User: The target is a MerR family transcriptional regulator from Alphaproteobacteria. Where does this 68-residue minibinder sit on it?

Target: MKISEIAERTGLTISAIRYYEMSEICPPIARDPDGTRVFSPTDLDWLLLLSSLRKTGMPTAEMQRFAALYRRGNETVPDRKQMLIAHAERLRERRAELENCADLLRRKLARYDEIIEGAGCA

Starting binder: SAEVDAAFKEIIEKLREIARKLLAGESASDSEFLALVERGEKALAGDPDKKAQFQAIANEVMDLFLAQ

A model of the two together, with the target as the first chain:
Amino acid sequence: MKISEIAERTGLTISAIRYYEMSEICPPIARDPDGTRVFSPTDLDWLLLLSSLRKTGMPTAEMQRFAALYRRGNETVPDRKQMLIAHAERLRERRAELENCADLLRRKLARYDEIIEGAGCA
Amino acid sequence: SAEVDAAFKEIIEKLREIARKLLAGESASDSEFLALVERGEKALAGDPDKKAQFQAIANEVMDLFLAQ
């Protein structure tokens, strides 16, 4: 797969993919004889994970640390698990905050509907 | 060395200007940013402390681009 297809499938910009390669957030990408990047299915799976972590608020520096652990192999699986548990906890907290806000808005809109209906009926 | 110190200072100043533009809601060139990153990786390869500082700032600038 070429970089443009990876960008389309991951939602990452080409610039972000290039930065991830230069910063070792993405593993080294194979090149064809012309020097063009050729992404494997494994590279795509990794970049899909990175895209999901980014979209849910993981800072680039944290993704860099996660990638460095990943390159060391299975000995770092416990450390990587703890990073993902911490990220999942932060996501849970944000979800709860969003749900609270949505509930307040629903109640406010219901109250405004009552006021409008009372005025319109009167 | 003096050459590495000078390159480091210049690269950091340019990264900070890109960050300032992005924080102000102005457009900034991602090709200019990537060129700075490539230059910093090469120029600072022999100085782990400066390279780490450069990478931390570059990661922050990347986060600003992604927030756009």
């Amino acid at each position: 797969m070429k970089i443009s297809e990876i960008a389309e499938r991951t939602g990452l910009t080409i610039s972000a993919i290039r930065y991830y390669e230069m910063s070792e957030i993405c593993p080294p990408i194979a090149r064809d004889p012309d020097g063009t990047r050729v992404f494997s299915p494994t590279d795509l799976d990794w970049l899909l994970l990175l895209s999901s972590l980014r979209k849910t608020g993981m800072p680039t520096a944290e993704m860099q640390r996660f990638a460095a652990l990943y390159r060391r192999g299975n000995e770092t699986v416990p450390d990587r698990k703890q990073m993902l548990i911490a990220h999942a906890e932060r996501l849970r907290e944000r979800r709860a905050e969003l749900e609270n806000c949505a509930d307040l808005l629903r109640r406010k809109l219901a109250r405004y509907d009552e006021i409008i209906e009372g005025a319109g009926c009167a | 060395s003096a050459e590495v110190d000078a390159a480091f200072k210049e690269i950091i100043e340019k990264l900070r200007e890109i960050a300032r533009k992005l924080l102000a809601g102005e457009s900034a060139s991602d090709s200019e940013f990537l060129a700075l990153v490539e230059r910093g990786e090469k120029a600072l390869a022999g100085d782990p402390d400066k390279k780490a500082q450069f990478q931390a700032i570059a990661n922050e600038v990347m986060d600003l681009f992604l927030a756009q």

Model: On a mostly helical site around target Tyr19. Binder helix 2 runs past target Ser15, Arg18 and Met22, while helix 3 reaches target Arg54, Thr60 and Gln64. All structures and outcomes here are computed, not measured, and real binding may differ. Each candidate changes the reference, the best binder so far.

User: What does Phe33Leu + Val37Glu + Asn59Ser do?

Model: All three original residues contact target Tyr19, Asn59 through hydrogen bonds. The candidate is predicted to bind far worse, with no reliable placement. Disrupting the tyrosine's surroundings is a plausible cause, though no single change can be blamed.

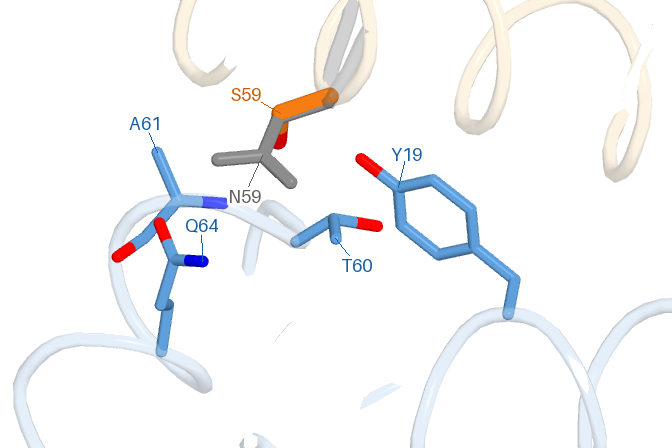
Asn59Ser overlaid on the earlier pose, with the old side chain gray, the new one orange, and target Tyr19, Thr60, Ala61 and Gln64 blue. Dashes in these pictures mark polar contacts in a single prediction; only those that persist from model to model count as bonds in the text.

User: And Ser31Glu?

Model: Ser31, on helix 2, has no lasting target contact. The change brings a predicted gain and enters the reference. Glu31 forms a salt bridge with target Arg18, probably because it supplies the charge and reach serine lacks.

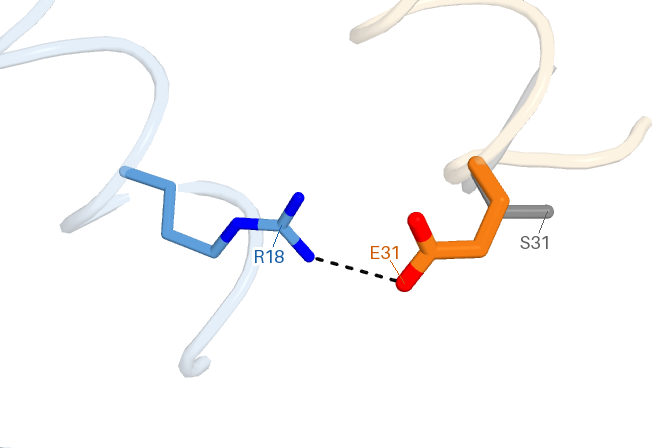
Ser31Glu with target Arg18.

User: What about Met62Tyr?

Model: Met62, on helix 3, rests against target Ala16 and Tyr19. Predicted binding is much weaker. Tyrosine keeps those neighbors and adds target Tyr20 and Thr60, but a rigid ring may fit less comfortably than flexible methionine.

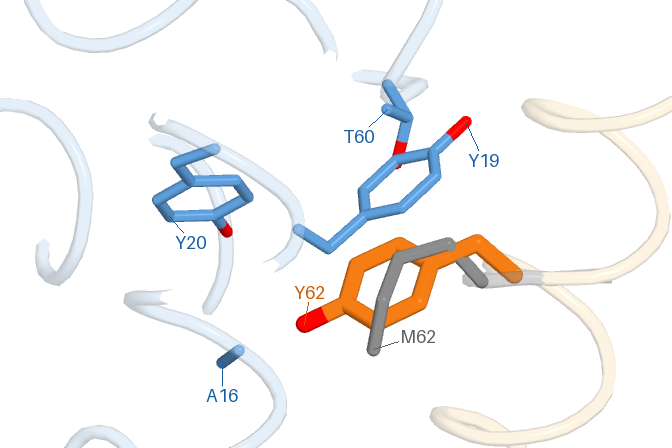
Met62Tyr among target Ala16, Tyr19, Tyr20 and Thr60.

User: Glu26Lys?

Model: Glu26 lies in a loop with no regular target partner. The prediction is essentially unchanged. Lysine finds no partner either, which likely explains why reversing the charge matters little.

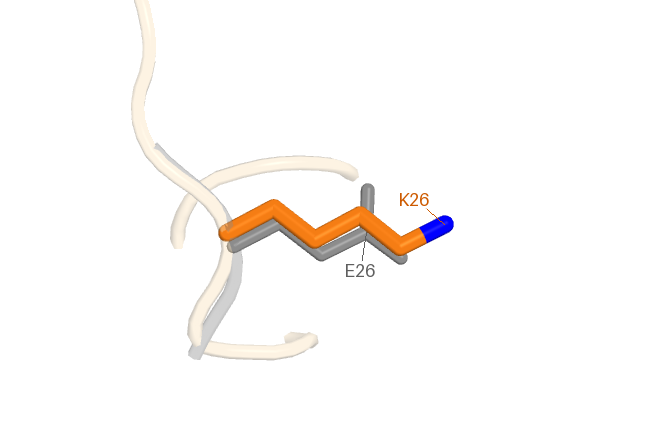
Glu26Lys, with no target residue nearby.

User: How does Asn59Thr fare?

Model: Asn59, on helix 3, hydrogen-bonds to target Tyr19 and Gln64 and touches Thr60 and Ala61. The predicted loss is large. Threonine keeps the Tyr19 bonds but loses Gln64 and Ala61. Binder Gln55 gains bonds, while binder Asp63 leaves target Thr60, suggesting that the shorter, branched side chain shifts how the helix sits.

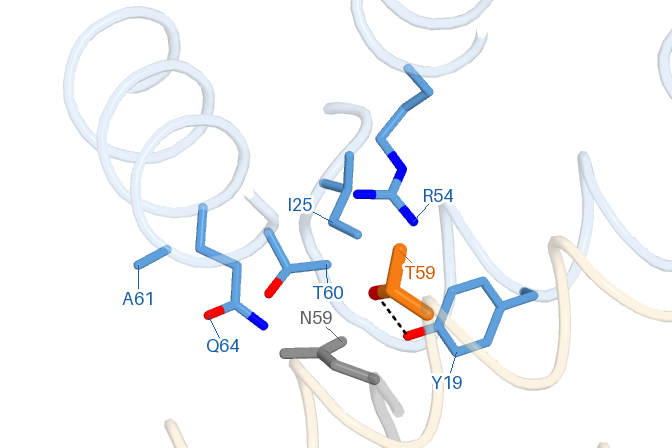
Asn59Thr with target residues including Tyr19, Thr60, Ala61 and Gln64.

User: And Glu41Pro?

Model: Glu41, on helix 2, only grazes target Met22. This candidate ties with the reference in silico. Proline makes no lasting contact, while binder Gln55 picks up target Tyr19 and Gln64. Proline often strains helices, but no net cost shows here.

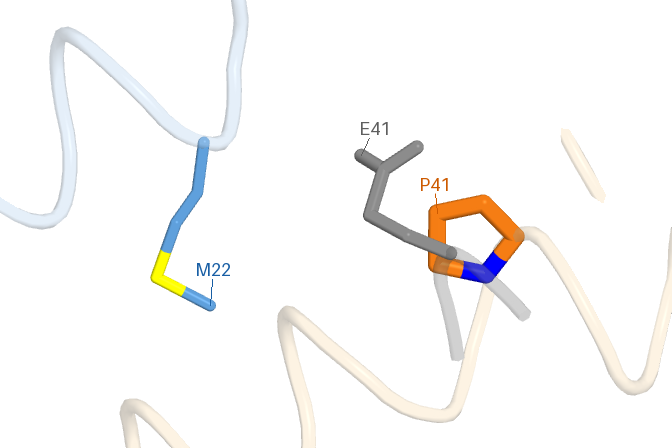
Glu41Pro near target Met22.

User: What happens with Leu34Arg + Val37Ala + Leu66Val?

Model: Leu34 lies against target Ser15, Arg18, Tyr19 and Met22, Val37 against the last two, and Leu66 against target Arg54. The candidate heavily underperforms in silico, and its position is uncertain. Lost hydrophobic bulk and a positive charge beside target Arg18 could both contribute.

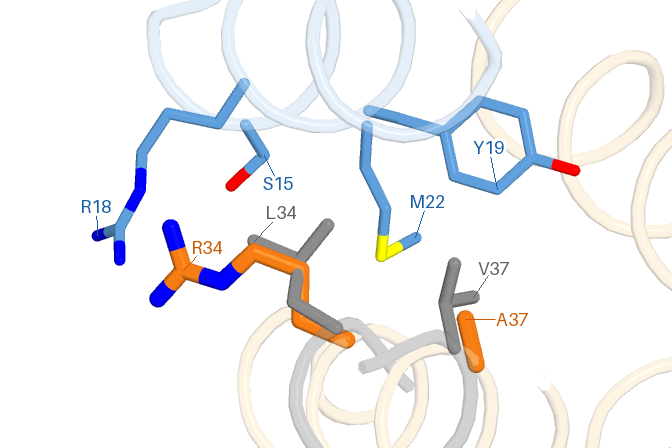
Leu34Arg + Val37Ala with target Ser15, Arg18, Tyr19 and Met22.

User: Asp63Tyr?

Model: Asp63, on helix 3, touches target Pro59 and hydrogen-bonds to both the backbone and side chain of target Thr60. Predicted binding is far weaker. Tyrosine leans on target Arg54 instead, apparently a poor exchange for a compact carboxylate's hydrogen bonds.

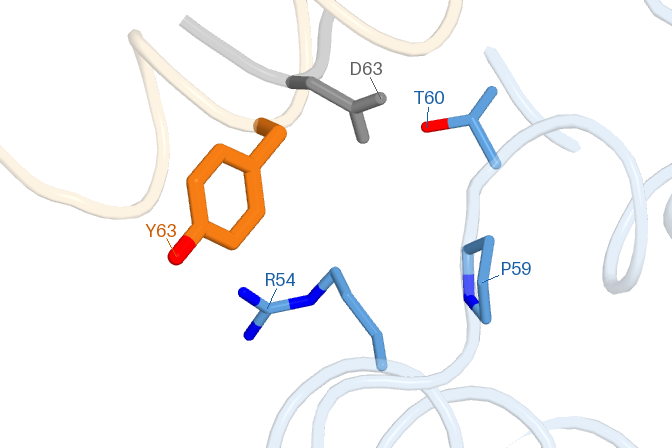
Asp63Tyr with target Arg54, Pro59 and Thr60.

User: What about Ala58Ile?

Model: Ala58, on helix 3, sits against target Tyr19 and bonds to it through the backbone. There is a large predicted loss. No dependable pose emerges, perhaps because isoleucine takes up room the tyrosine needs.

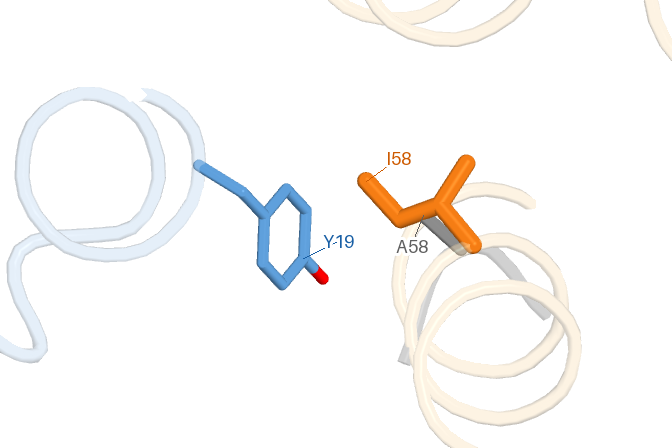
Ala58Ile beside target Tyr19.

User: And Asp30Glu?

Model: Asp30, on helix 2, touches and hydrogen-bonds to target Ser15. Predicted binding holds level. Glutamate preserves both interactions, so the extra length seems tolerated.

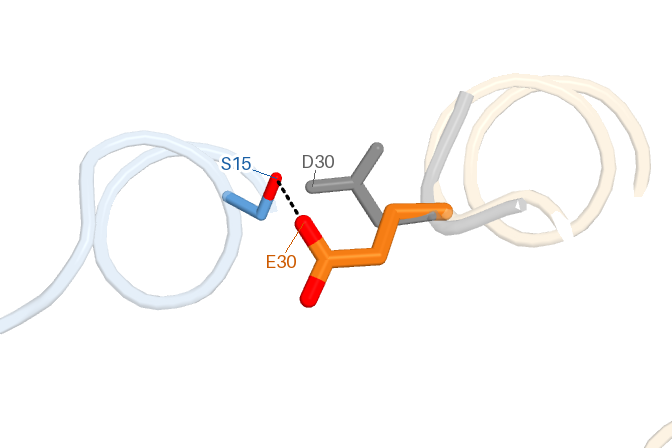
Asp30Glu with target Ser15.

User: How does Leu34Ile compare?

Model: Leu34 spans target Ser15, Arg18, Tyr19 and Met22 from helix 2. The candidate is predicted to bind worse. Isoleucine loses Arg18, although binder Glu38 gains a salt bridge to it. Branching nearer the backbone probably suits this surface less well.

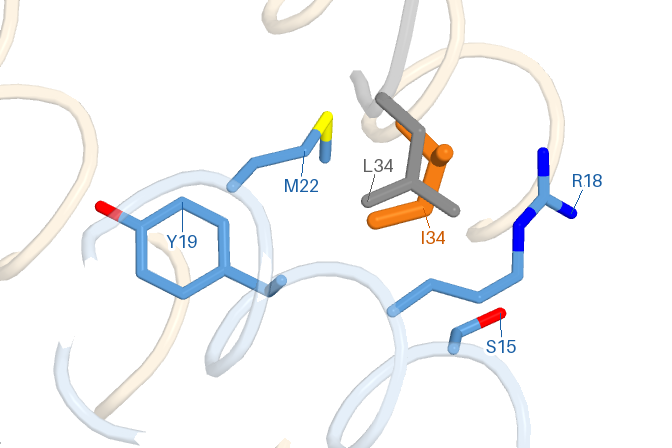
Leu34Ile against target Ser15, Arg18, Tyr19 and Met22.

User: What of Asp30Ser + Glu31Asp + Glu41Val?

Model: The original residues respectively bond to target Ser15, pair with Arg18 and brush Met22. The predicted result is about even. Each replacement keeps that role, which may explain the tie, and binder Gln55 gains contacts with target Tyr19, Ser23 and Gln64. The reference still carries only Ser31Glu.

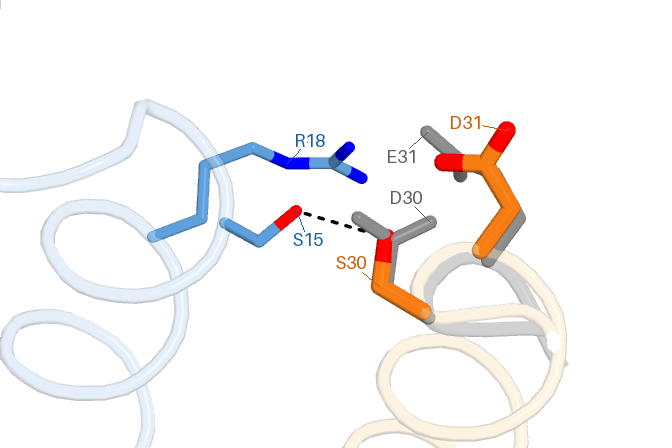
Asp30Ser + Glu31Asp with target Ser15 and Arg18.

User: Phe33Asn?

Model: Phe33, on helix 2, presses against target Tyr19. This candidate is predicted to bind much worse. Asparagine makes no stable contact, and binder Met62 loses target Ala16. A small polar amide seemingly cannot replace the ring's hydrophobic surface.

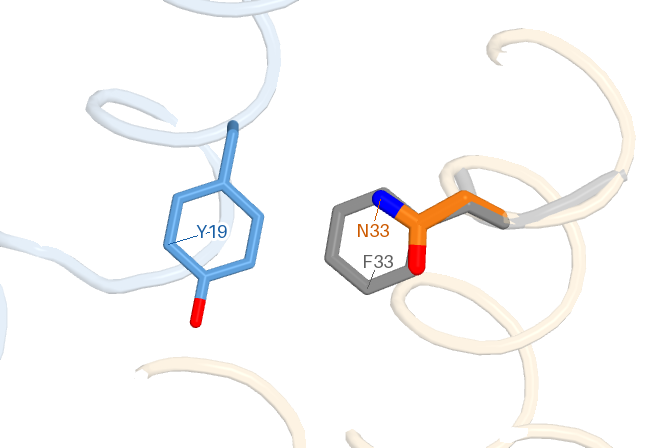
Phe33Asn near target Tyr19.

User: And Met62Phe?

Model: Met62 contacts target Ala16 and Tyr19. The candidate underperforms in silico. Like tyrosine, phenylalanine adds target Tyr20 and Thr60, and here binder Asp63 loses its packing against Thr60. Both rings may crowd the site, with tyrosine's hydroxyl possibly explaining its larger penalty.

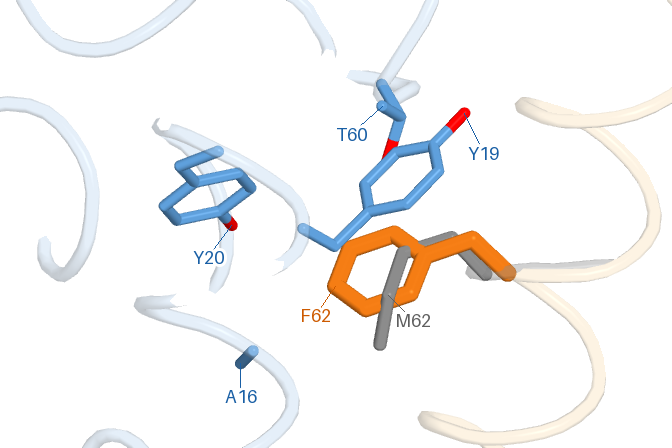
Met62Phe among target Ala16, Tyr19, Tyr20 and Thr60.

User: What does Glu41Asp do?

Model: Glu41 has just a glancing contact with target Met22. Predicted binding stays about the same. Aspartate is similarly peripheral, and binder Ala58 loses its backbone bond to target Tyr19 at no evident cost.

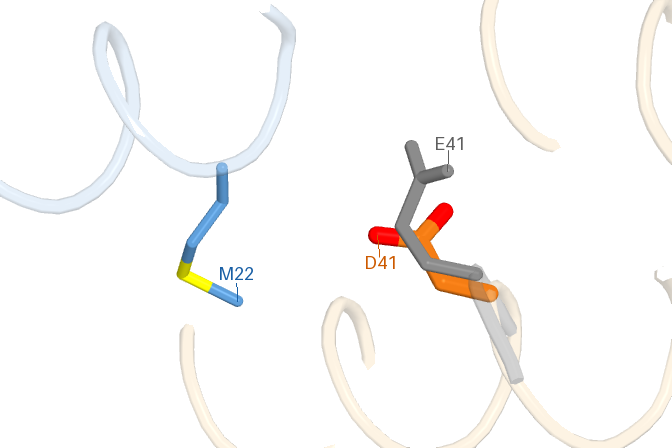
Glu41Asp near target Met22.

User: And Glu41Asn?

Model: Again the starting point is Glu41 skimming target Met22. This candidate outperforms the reference in silico and replaces it. Asn41 hydrogen-bonds to the backbone of Met22. Its amide can donate a hydrogen bond, which plausibly sets it apart from the glutamate, aspartate, valine and proline side chains.

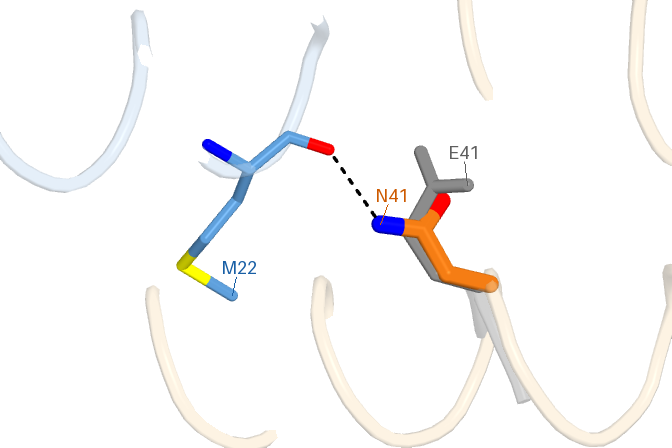
Glu41Asn near target Met22.

User: How about Leu23Arg + Leu66Gln + Ala67Asp?

Model: Leu66, on helix 3, rests on target Arg54, while its neighbor Ala67 and helix 1's Leu23 have no regular target contact. Predicted binding is stronger, and all three changes enter the reference. Gln66 keeps the Arg54 contact and hydrogen-bonds to target Tyr20 and Thr60. Binder Asp67 and Asp63 both form salt bridges with Arg54, while Arg23 stays unengaged. The polar network probably helps, though the individual contributions cannot be separated.

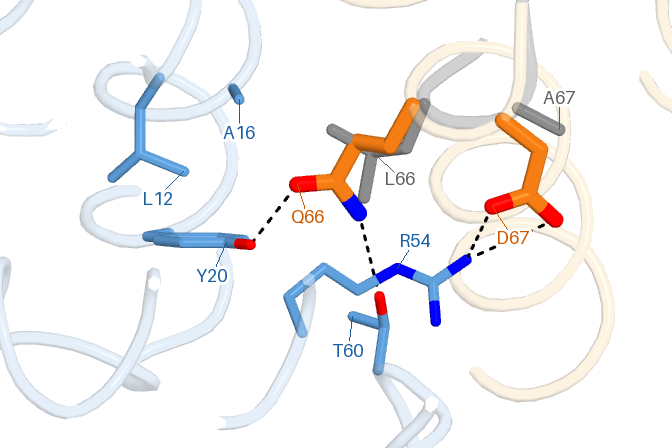
Leu66Gln + Ala67Asp with target residues including Tyr20, Arg54 and Thr60.

User: Leu34Glu?

Model: In this reference, Leu34 touches target Ser15, Arg18 and Tyr19. The result is a predicted loss. Glutamate bonds to Ser15, pairs with Arg18 and touches target Met22, but leaves Tyr19, and binder Glu31 loses its own Arg18 bridge. It appears to give up hydrophobic packing merely to relocate a salt bridge.

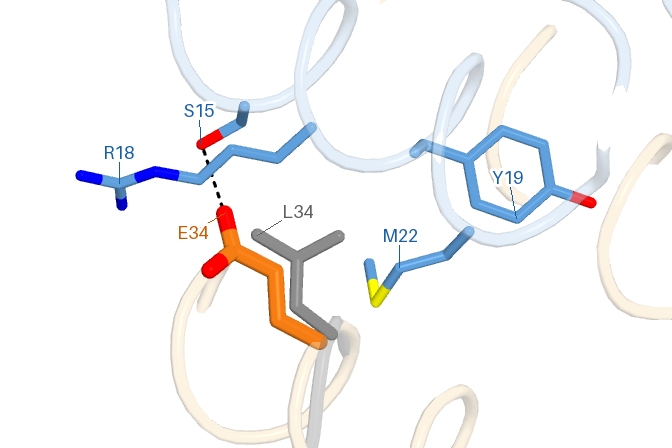
Leu34Glu with target Ser15, Arg18, Tyr19 and Met22.

User: And Asp5Glu?

Model: Asp5, on helix 1, does not engage the target. The change is neutral in silico. Glutamate also stays clear, as expected this far from the interface.

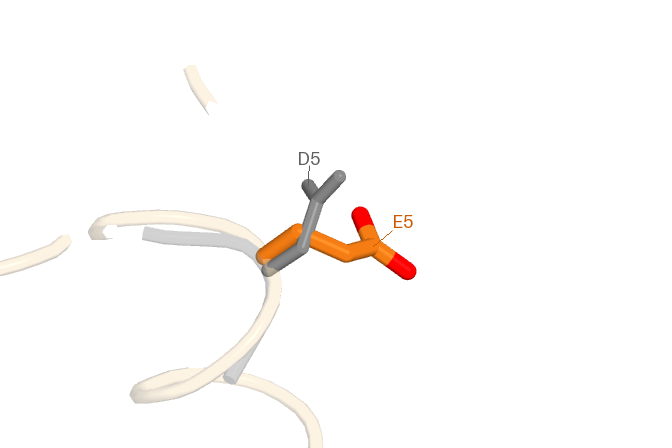
Asp5Glu, with no target residue nearby.

User: Which design comes out best overall?

Model: The one carrying Leu23Arg + Ser31Glu + Glu41Asn + Leu66Gln + Ala67Asp. It is predicted to bind far better than the start, with a confidently modelled interface.

Its sequence: SAEVDAAFKEIIEKLREIARKLRAGESASDEEFLALVERGNKALAGDPDKKAQFQAIANEVMDLFQDQ

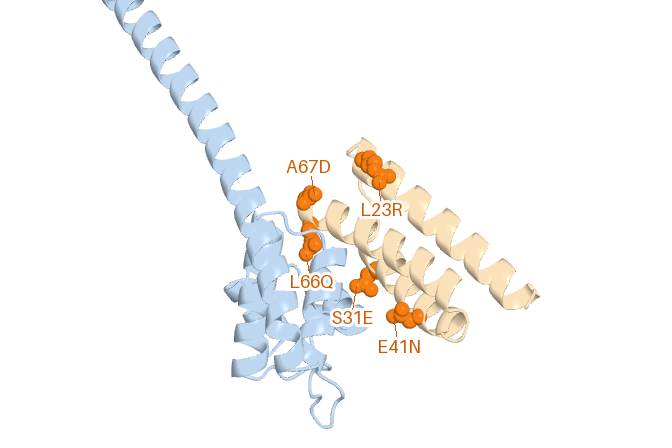
The whole final complex, with the target pale blue, the binder pale orange and side chains that differ from the start as orange spheres.

User: So what does this target want from a binder?

Model: The predictions favor a snug hydrophobic seat for target Tyr19, built from binder Phe33, Leu34, Val37, a small Ala58 and a flexible Met62. Beside it, they favor binder Asn59 hydrogen-bonding to target Tyr19 and Gln64, and binder Asp63 to target Thr60.

Around that core, they favor an acid at binder position 31 for target Arg18, asparagine at 41 for the backbone of target Met22, and, judged only as part of a group, binder Gln66 and Asp67 near target Arg54. Binder position 30 tolerates other hydrogen-bonding partners for target Ser15.

They disfavor rings at binder positions 62 and 63, extra bulk at 58, threonine at 59, a small polar residue at 33, and altered branching or charge at 34. In this core, modelled fit seems to matter more than added contacts.